# Reworking a nanobody against a bacterial monooxygenase

The starting design was a 117-residue nanobody (VHH) directed at an antibiotic biosynthesis monooxygenase from Epibacterium ulvae. Residues are numbered sequentially along each chain, not by an antibody scheme.

Target: MTSAPDIRIFLTGYIDIPETLYATVMAALPTHVALTRAERGCLTFEVSEDNAVSGRLRVFEIFKDQTAFDAHQLRTQQSQWYQITREIPRHFQTAVGHPPETR

Starting design: QVQLVESGGGLVQAGGSLRLSCAASGITFSTYPMAWYRQDPGKQRALVARIESDGDTYYDDSVKGRFTISRDNAKNTVHLQMNSLKPEDTAVYYCNAVTKGTAQEYWGQGTQVTVSS

Modelled complex:
Amino acid sequence: MTSAPDIRIFLTGYIDIPETLYATVMAALPTHVALTRAERGCLTFEVSEDNAVSGRLRVFEIFKDQTAFDAHQLRTQQSQWYQITREIPRHFQTAVGHPPETR
Amino acid sequence: QVQLVESGGGLVQAGGSLRLSCAASGITFSTYPMAWYRQDPGKQRALVARIESDGDTYYDDSVKGRFTISRDNAKNTVHLQMNSLKPEDTAVYYCNAVTKGTAQEYWGQGTQVTVSS
Repeated sequence: MTSAPDIRIFLTGYIDIPETLYATVMAALPTHVALTRAERGCLTFEVSEDNAVSGRLRVFEIFKDQTAFDAHQLRTQQSQWYQITREIPRHFQTAVGHPPETR
Repeated sequence: QVQLVESGGGLVQAGGSLRLSCAASGITFSTYPMAWYRQDPGKQRALVARIESDGDTYYDDSVKGRFTISRDNAKNTVHLQMNSLKPEDTAVYYCNAVTKGTAQEYWGQGTQVTVSS
């Protein structure tokens, strides 16, 4: 019979932090990373500064399944991270079972 | 070409120990999140342990306190020290690496761990 389908949720993308918010966002980032990595369904959560675009944070996330991803979104929306970053546009793509296509 | 090769699996009695190794080539290991997953037949691979690019480690509750993930960037290897093994730990264990930016994911071929009672 076939193997079980891969139901993991992948997210990739970036945000461009306005210069006026940069210090505040970067100060909040370690807590956001630690809390996300502690979530039961988080398989990987990486945020890094883009080498070529100043002020850009690249994001890569893998969650166990849709339920875990939805729980992460809910916790994030209630977090200090969201309060600080809510006006910053997200350039995110998601996919099930494989990383999203690069855009 | 990226290649991950696992070793160190085998048959062991309950209560015993094994040390799995994952050797990588074709990538610079130090900046990549790495993980060990295990898989029962017909099921999804389940995360056992991960080590993030900054060195943070996380463990599934079922192995916490018994398993230790570590990396040796000079040798481009990741290890899983498995102590106090239980029959429930019987599975194929896979090494996993994810590259920055594009979220490219790589898997090894797996190594069998069998824990007899």

The nanobody sat across the target's strands and a nearby helix. In CDR2, Glu52, Asp54 and Asp56 formed salt bridges with the target's helical Arg37, while Ser53 hydrogen-bonded to target Glu46. Pro33 in CDR1 rested on target Thr44 and Glu46. In CDR3, Val98 and Ala103 lay against target Phe60, and Glu105 paired with target Arg8. Framework Leu47 and CDR2 Arg50 covered target Leu43.

Nothing was measured in a laboratory: every structure and outcome here was computed. Each step altered the nanobody and was compared with the working design, the best one so far.

## 1. Asp54Ala + Val98Thr

The Asp54Ala + Val98Thr variant was predicted to bind much less tightly than the working design. No reliable pose emerged. Alanine removed a charge facing target Arg37, and threonine put a hydroxyl where valine had met target Phe60. Either could have been responsible.

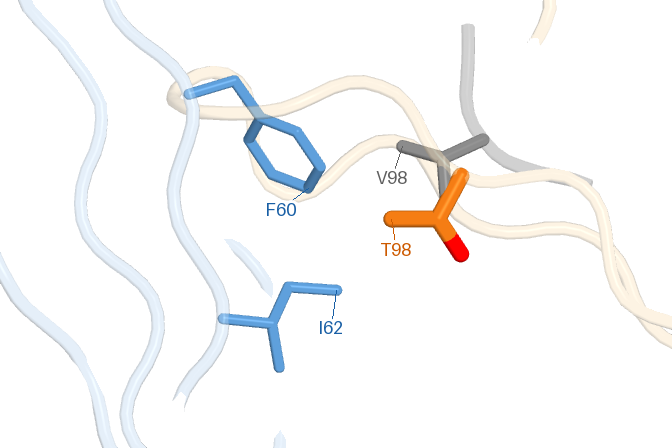
Val98Thr near target Phe60 and Ile62, with the variant laid onto the earlier pose; close-ups show old side chains in gray, new ones in orange and target residues in blue. Only one of the repeated predictions is pictured each time, with dashes for its possible hydrogen bonds; the discussion ignores those that don't recur across predictions.

## 2. Pro33Lys + Ser53Ala + Tyr58Met

Pro33Lys + Ser53Ala + Tyr58Met greatly weakened predicted binding. The nanobody could not be placed with confidence. Lysine may have crowded Pro33's spot against target Thr44 and Glu46, and alanine lacked serine's hydroxyl for bonding to that glutamate. Tyr58, in CDR2, had made no lasting contact.

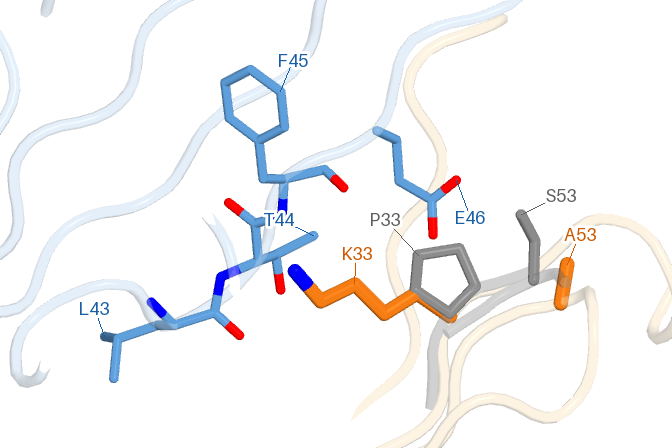
Pro33Lys and Ser53Ala near target Leu43 to Glu46, with the variant laid onto the earlier pose.

## 3. Lys100Pro

Lys100Pro was expected to impair binding severely. Lys100 had no consistent partner, and the variant had no dependable pose, so contacts offered no explanation. Proline restricts the backbone and may have reshaped CDR3 unfavorably in this sequence.

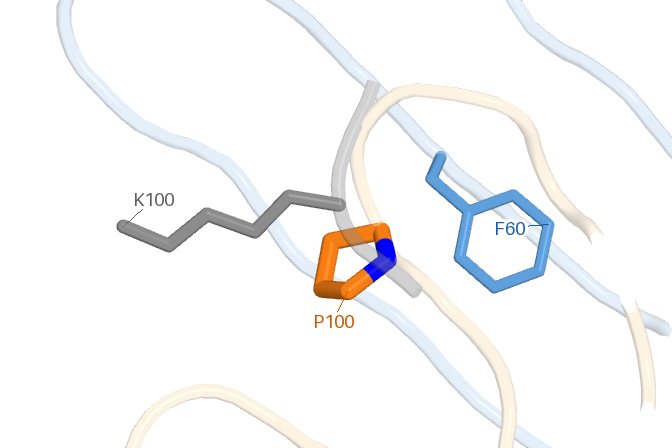
Lys100Pro near target Phe60.

## 4. Gly101Arg

With Gly101Arg, predicted binding got much worse. Gly101 had not steadily touched the target, and the arginine variant found no convincing placement. Losing glycine's flexibility may have mattered with these CDR3 neighbors.

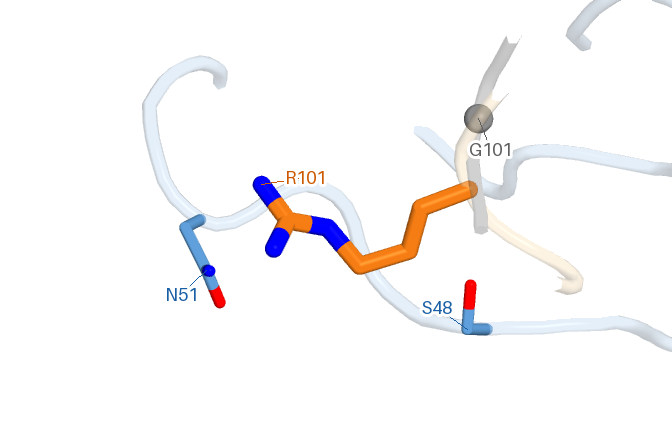
Gly101Arg near target Ser48 and Asn51, with the variant laid onto the earlier pose.

## 5. Tyr58Asp

The effect of Tyr58Asp on modelled target engagement was a large reduction. The pose became uncertain, although the tyrosine had held no regular contact. Aspartate added charge to an already acidic CDR2, but the cause was unclear.

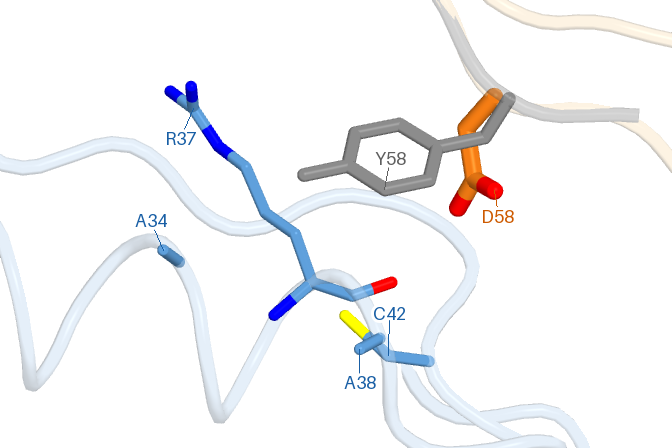
Tyr58Asp near target Ala34, Arg37, Ala38 and Cys42, with the variant laid onto the earlier pose.

## 6. Glu52His + Lys100Pro + Ala103Phe

In the presence of Glu52His + Lys100Pro + Ala103Phe, computed binding appeared diminished. His52 traded the salt bridge with target Arg37 for hydrogen bonds to that residue and the target's Phe45 backbone. Pro100 met target Phe60, and Phe103 spread from there across target Phe10, Thr12 and Ile62, among others.

Meanwhile, Glu105 lost its contact with target Phe10, perhaps displaced by the new ring. Added contacts did not guarantee a better prediction, and the starting sequence remained the working design.

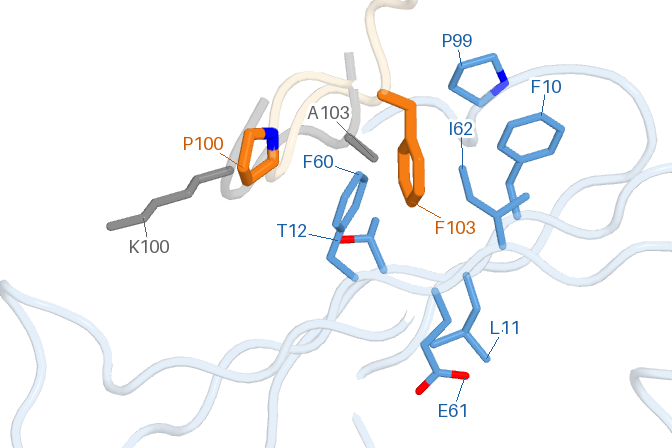
Ala103Phe and Lys100Pro near target Phe10, Thr12, Phe60, Ile62 and Pro99.

## 7. Glu52His + Lys100Pro + Gly101Arg

The Glu52His + Lys100Pro + Gly101Arg variant was predicted to bind far more tightly than the working design. Glu52 had sat close to the like-charged target Glu46. Histidine packed against that residue and hydrogen-bonded to target Arg37 and the Phe45 backbone, plausibly relieving repulsion while keeping a polar hold.

Pro100 only grazed target Phe60. Arg101 formed a salt bridge with target Asp50 and lay against target Arg58 despite their shared charge. Both CDR3 replacements had done badly alone, so their effects seemed to depend on context, and no single replacement could take the credit. All three were carried forward.

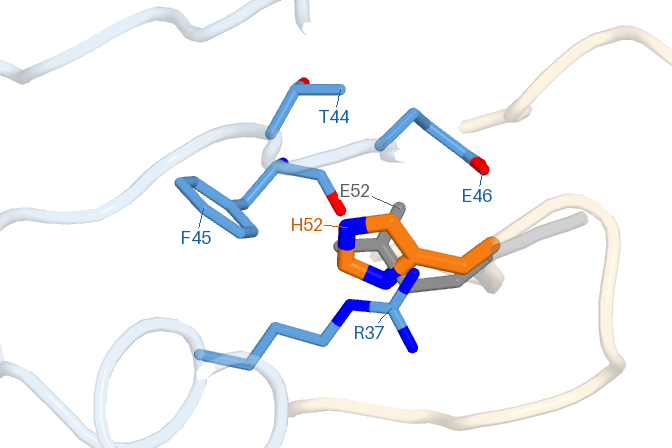
Glu52His near target Arg37, Thr44, Phe45 and Glu46.

## 8. His52Glu + Tyr58Glu + Arg101His

His52Glu + Tyr58Glu + Arg101His sharply weakened predicted binding. The nanobody took a different pose, in which positions 52 and 101 lost their steady partners. Glu58 reached target Arg40 and the Gly41 backbone, which apparently did not make up for those losses.

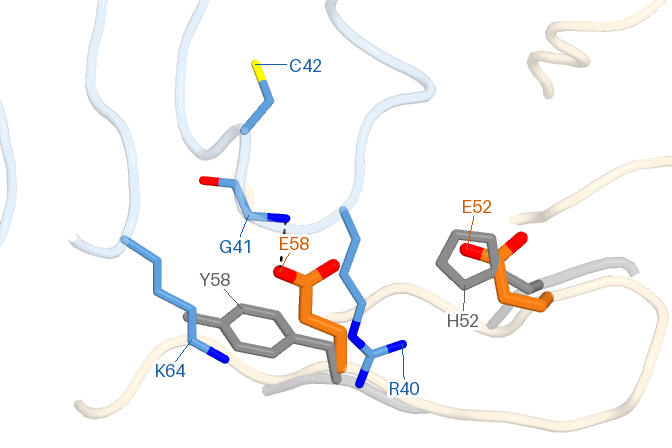
His52Glu and Tyr58Glu near target Arg40, Gly41, Cys42 and Lys64, with the old binder laid onto the new pose.

## 9. Val98Tyr + Ala103Leu + Glu105Asp

Val98Tyr + Ala103Leu + Glu105Asp was expected to impair binding badly. No trustworthy pose remained. Val98 had fitted against target Phe60 and Ile62, and Ala103 against Phe60, so enlarging both may have overfilled that surface. Aspartate also shortened the side chain paired with target Arg8.

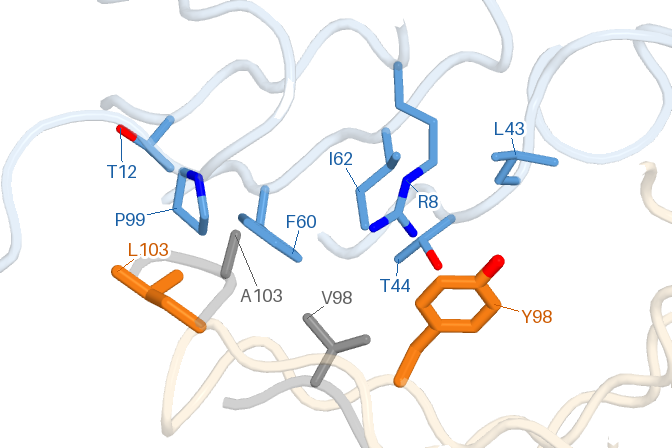
Val98Tyr and Ala103Leu near target Thr12, Phe60, Ile62 and Pro99.

## 10. Pro33Met + Arg50His + His52Tyr

As for Pro33Met + Arg50His + His52Tyr, predicted binding got far worse. Met33 and His50 kept their predecessors' partners. Tyr52 still bonded to the target's Phe45 backbone but lost the hydrogen bond to target Arg37 and the contact with target Glu46. Ser53 also let go of that glutamate, suggesting that the bulkier residues at 33 and 52 had disturbed the local fit.

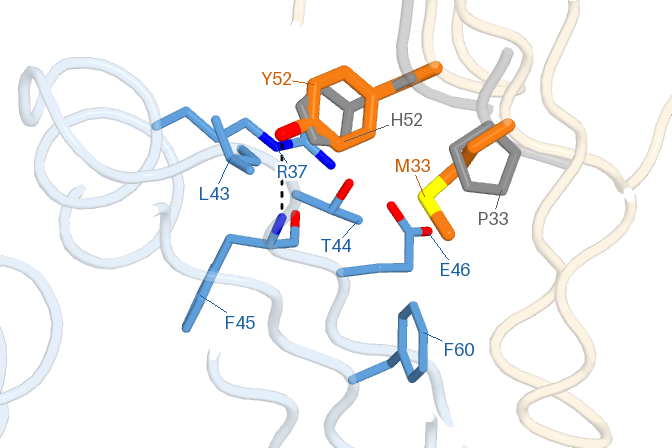
His52Tyr and Pro33Met near target Arg37, Leu43 to Glu46, and Phe60.

## 11. Pro33Tyr

Pro33Tyr left modelled target engagement greatly reduced. Proline had touched target Thr44, Glu46 and Phe60, whereas tyrosine kept only Thr44. The backbone of Ser53 lost its hydrogen bond to target Glu46. This lone replacement suggested that a large side chain at 33 kept CDR2 from seating properly.

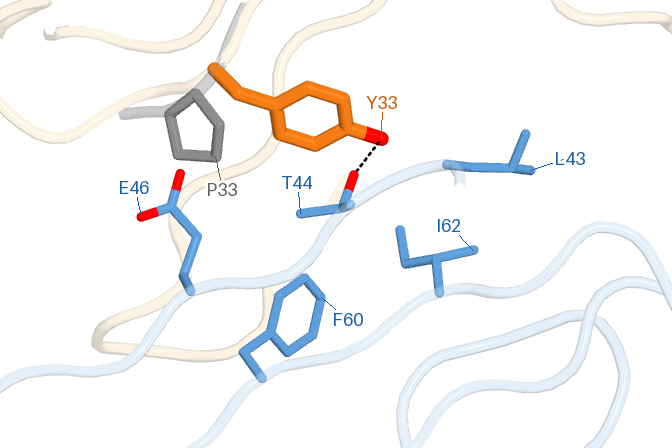
Pro33Tyr near target Thr44, Glu46 and Phe60.

## 12. Glu105Asp

With Glu105Asp present, computed binding appeared much diminished. Aspartate kept both the salt bridge with target Arg8 and the contact with target Phe10, and it also touched target Pro99. The contacts therefore did not explain the drop, though a shorter side chain may have strained the same pairing.

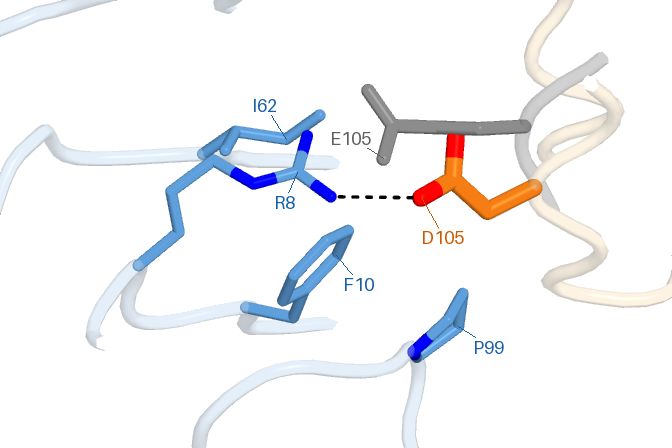
Glu105Asp near target Arg8, Phe10 and Pro99.

## 13. Glu105Met

The Glu105Met variant was predicted to bind far less tightly than the working design. Its placement was unreliable. Methionine offered length and a nonpolar surface for target Phe10, but no charge for target Arg8. Together with the aspartate result, this implied that position 105 needed both reach and negative charge.

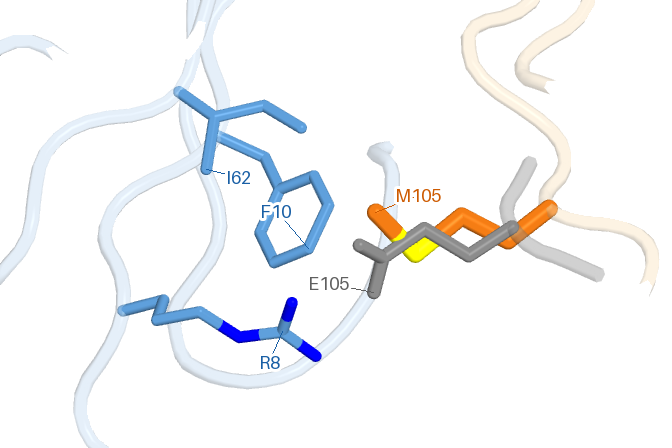
Glu105Met near target Arg8, Phe10 and Ile62.

## 14. Arg101Glu + Ala103Phe

Arg101Glu + Ala103Phe strengthened predicted binding. Glu101 gave up the salt bridge with target Asp50, but it removed the like-charge pairing with target Arg58 and hydrogen-bonded to that residue through its backbone. Where alanine had touched only target Phe60, Phe103 also covered target Thr12, Gly13 and Arg58. Pro33 lost contact with target Thr44.

The ring lay differently than in step 6, and this time Glu105 stayed on target Phe10. Better charge matching, broader packing or both could have helped. The pair entered the working design.

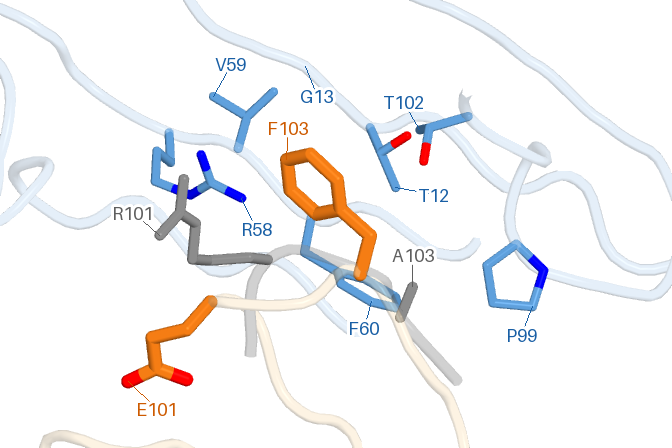
Ala103Phe and Arg101Glu near target Thr12, Gly13, Arg58 and Phe60.

## 15. His52Thr + Glu105Tyr

His52Thr + Glu105Tyr was expected to impair binding heavily. No credible pose was found. Threonine was probably too short to span target Arg37, Phe45 and Glu46 as histidine had, and tyrosine could not form the salt bridge with target Arg8.

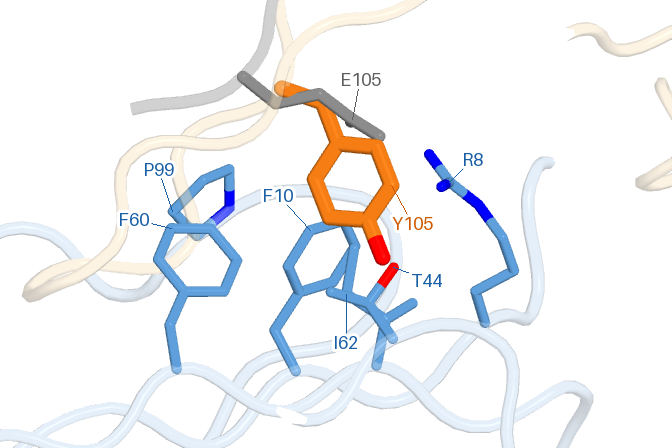
Glu105Tyr near target Arg8, Phe10 and Pro99, with the variant laid onto the earlier pose.

## 16. Asp56Gln

When it came to Asp56Gln, predicted binding got much worse. Glutamine rested on target Ala34 and Arg37 without aspartate's salt bridge, and the pose shifted. CDR3 gained contacts with target Phe10, Phe60 and Ile62, but Leu47 left target Leu43, and His52 lost target Glu46 and its bond to the Phe45 backbone. The longer, neutral side chain seemed to have pushed CDR2 out of register.

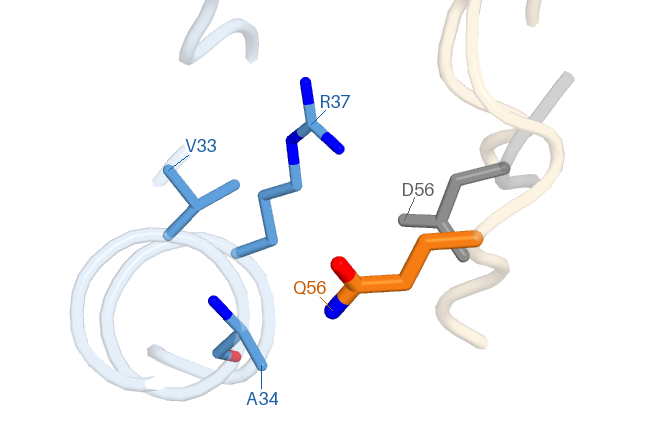
Asp56Gln near target Val33, Ala34 and Arg37.

## 17. His52Phe + Glu105Asp

The effect of His52Phe + Glu105Asp on modelled engagement was a steep fall. The pose was no longer well defined. Phenylalanine kept a ring but lacked histidine's hydrogen-bonding nitrogens for the site around target Phe45. Because Glu105Asp had already been costly alone, the contribution of Phe52 remained unknown.

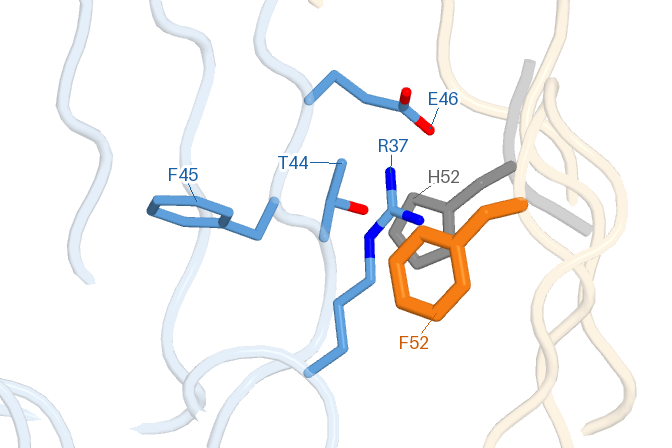
His52Phe near target Arg37, Thr44, Phe45 and Glu46.

## 18. Pro33Ala

In the presence of Pro33Ala, computed binding appeared enhanced. Alanine touched target Glu46 just as proline had, but His52 now reached target Thr44, and Pro100 reached target Arg58 and Val59. The smaller residue may have let both loops settle closer.

Asp56 lost its salt bridge while staying against target Arg37, so that bridge alone was unlikely to explain step 16. Pro33Ala was kept.

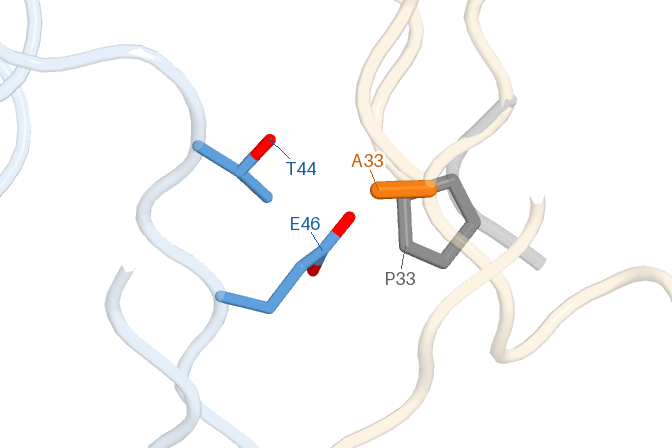
Pro33Ala near target Thr44 and Glu46.

## The resulting design

The best design overall carried Pro33Ala + Glu52His + Lys100Pro + Gly101Glu + Ala103Phe. It had a confidently modelled interface and was predicted to bind far better than the starting design.

Final design: QVQLVESGGGLVQAGGSLRLSCAASGITFSTYAMAWYRQDPGKQRALVARIHSDGDTYYDDSVKGRFTISRDNAKNTVHLQMNSLKPEDTAVYYCNAVTPETFQEYWGQGTQVTVSS

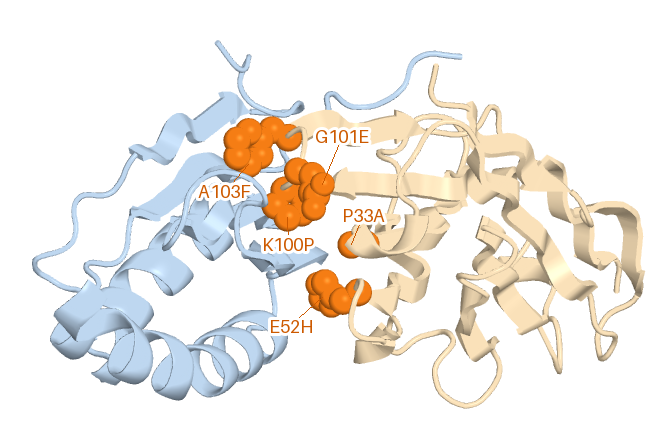
The final complex, with the target in pale blue, the binder in pale orange and side chains that differ from the start as orange spheres.

## What the predictions favored

Around target Arg37 and the Leu43 to Glu46 strand, the predictions favored a closely fitted, polar CDR2. The binder's His52 linked helix and strand, Ser53 bonded to target Glu46, Asp54 paired with target Arg37, and Asp56 was preferred to glutamine. Leu47 and Arg50 covered target Leu43, and a small side chain suited position 33.

On target Thr12, Arg58 and Phe60, they favored nonpolar packing from Val98, Pro100 and Phe103, with Glu101 alongside. The replacements at 100, 101 and 103 helped only as parts of combinations. Target Arg8 and Phe10 were best served by glutamate at 105, with both its length and its charge.

The predictions argued against bulk at binder position 33, a shorter or uncharged residue at 105, and aspartate in place of Tyr58. Every variant that gave up His52 also fared poorly, though always with other replacements present. New contacts were worth little when the hold on the target's Leu43 to Glu46 strand loosened.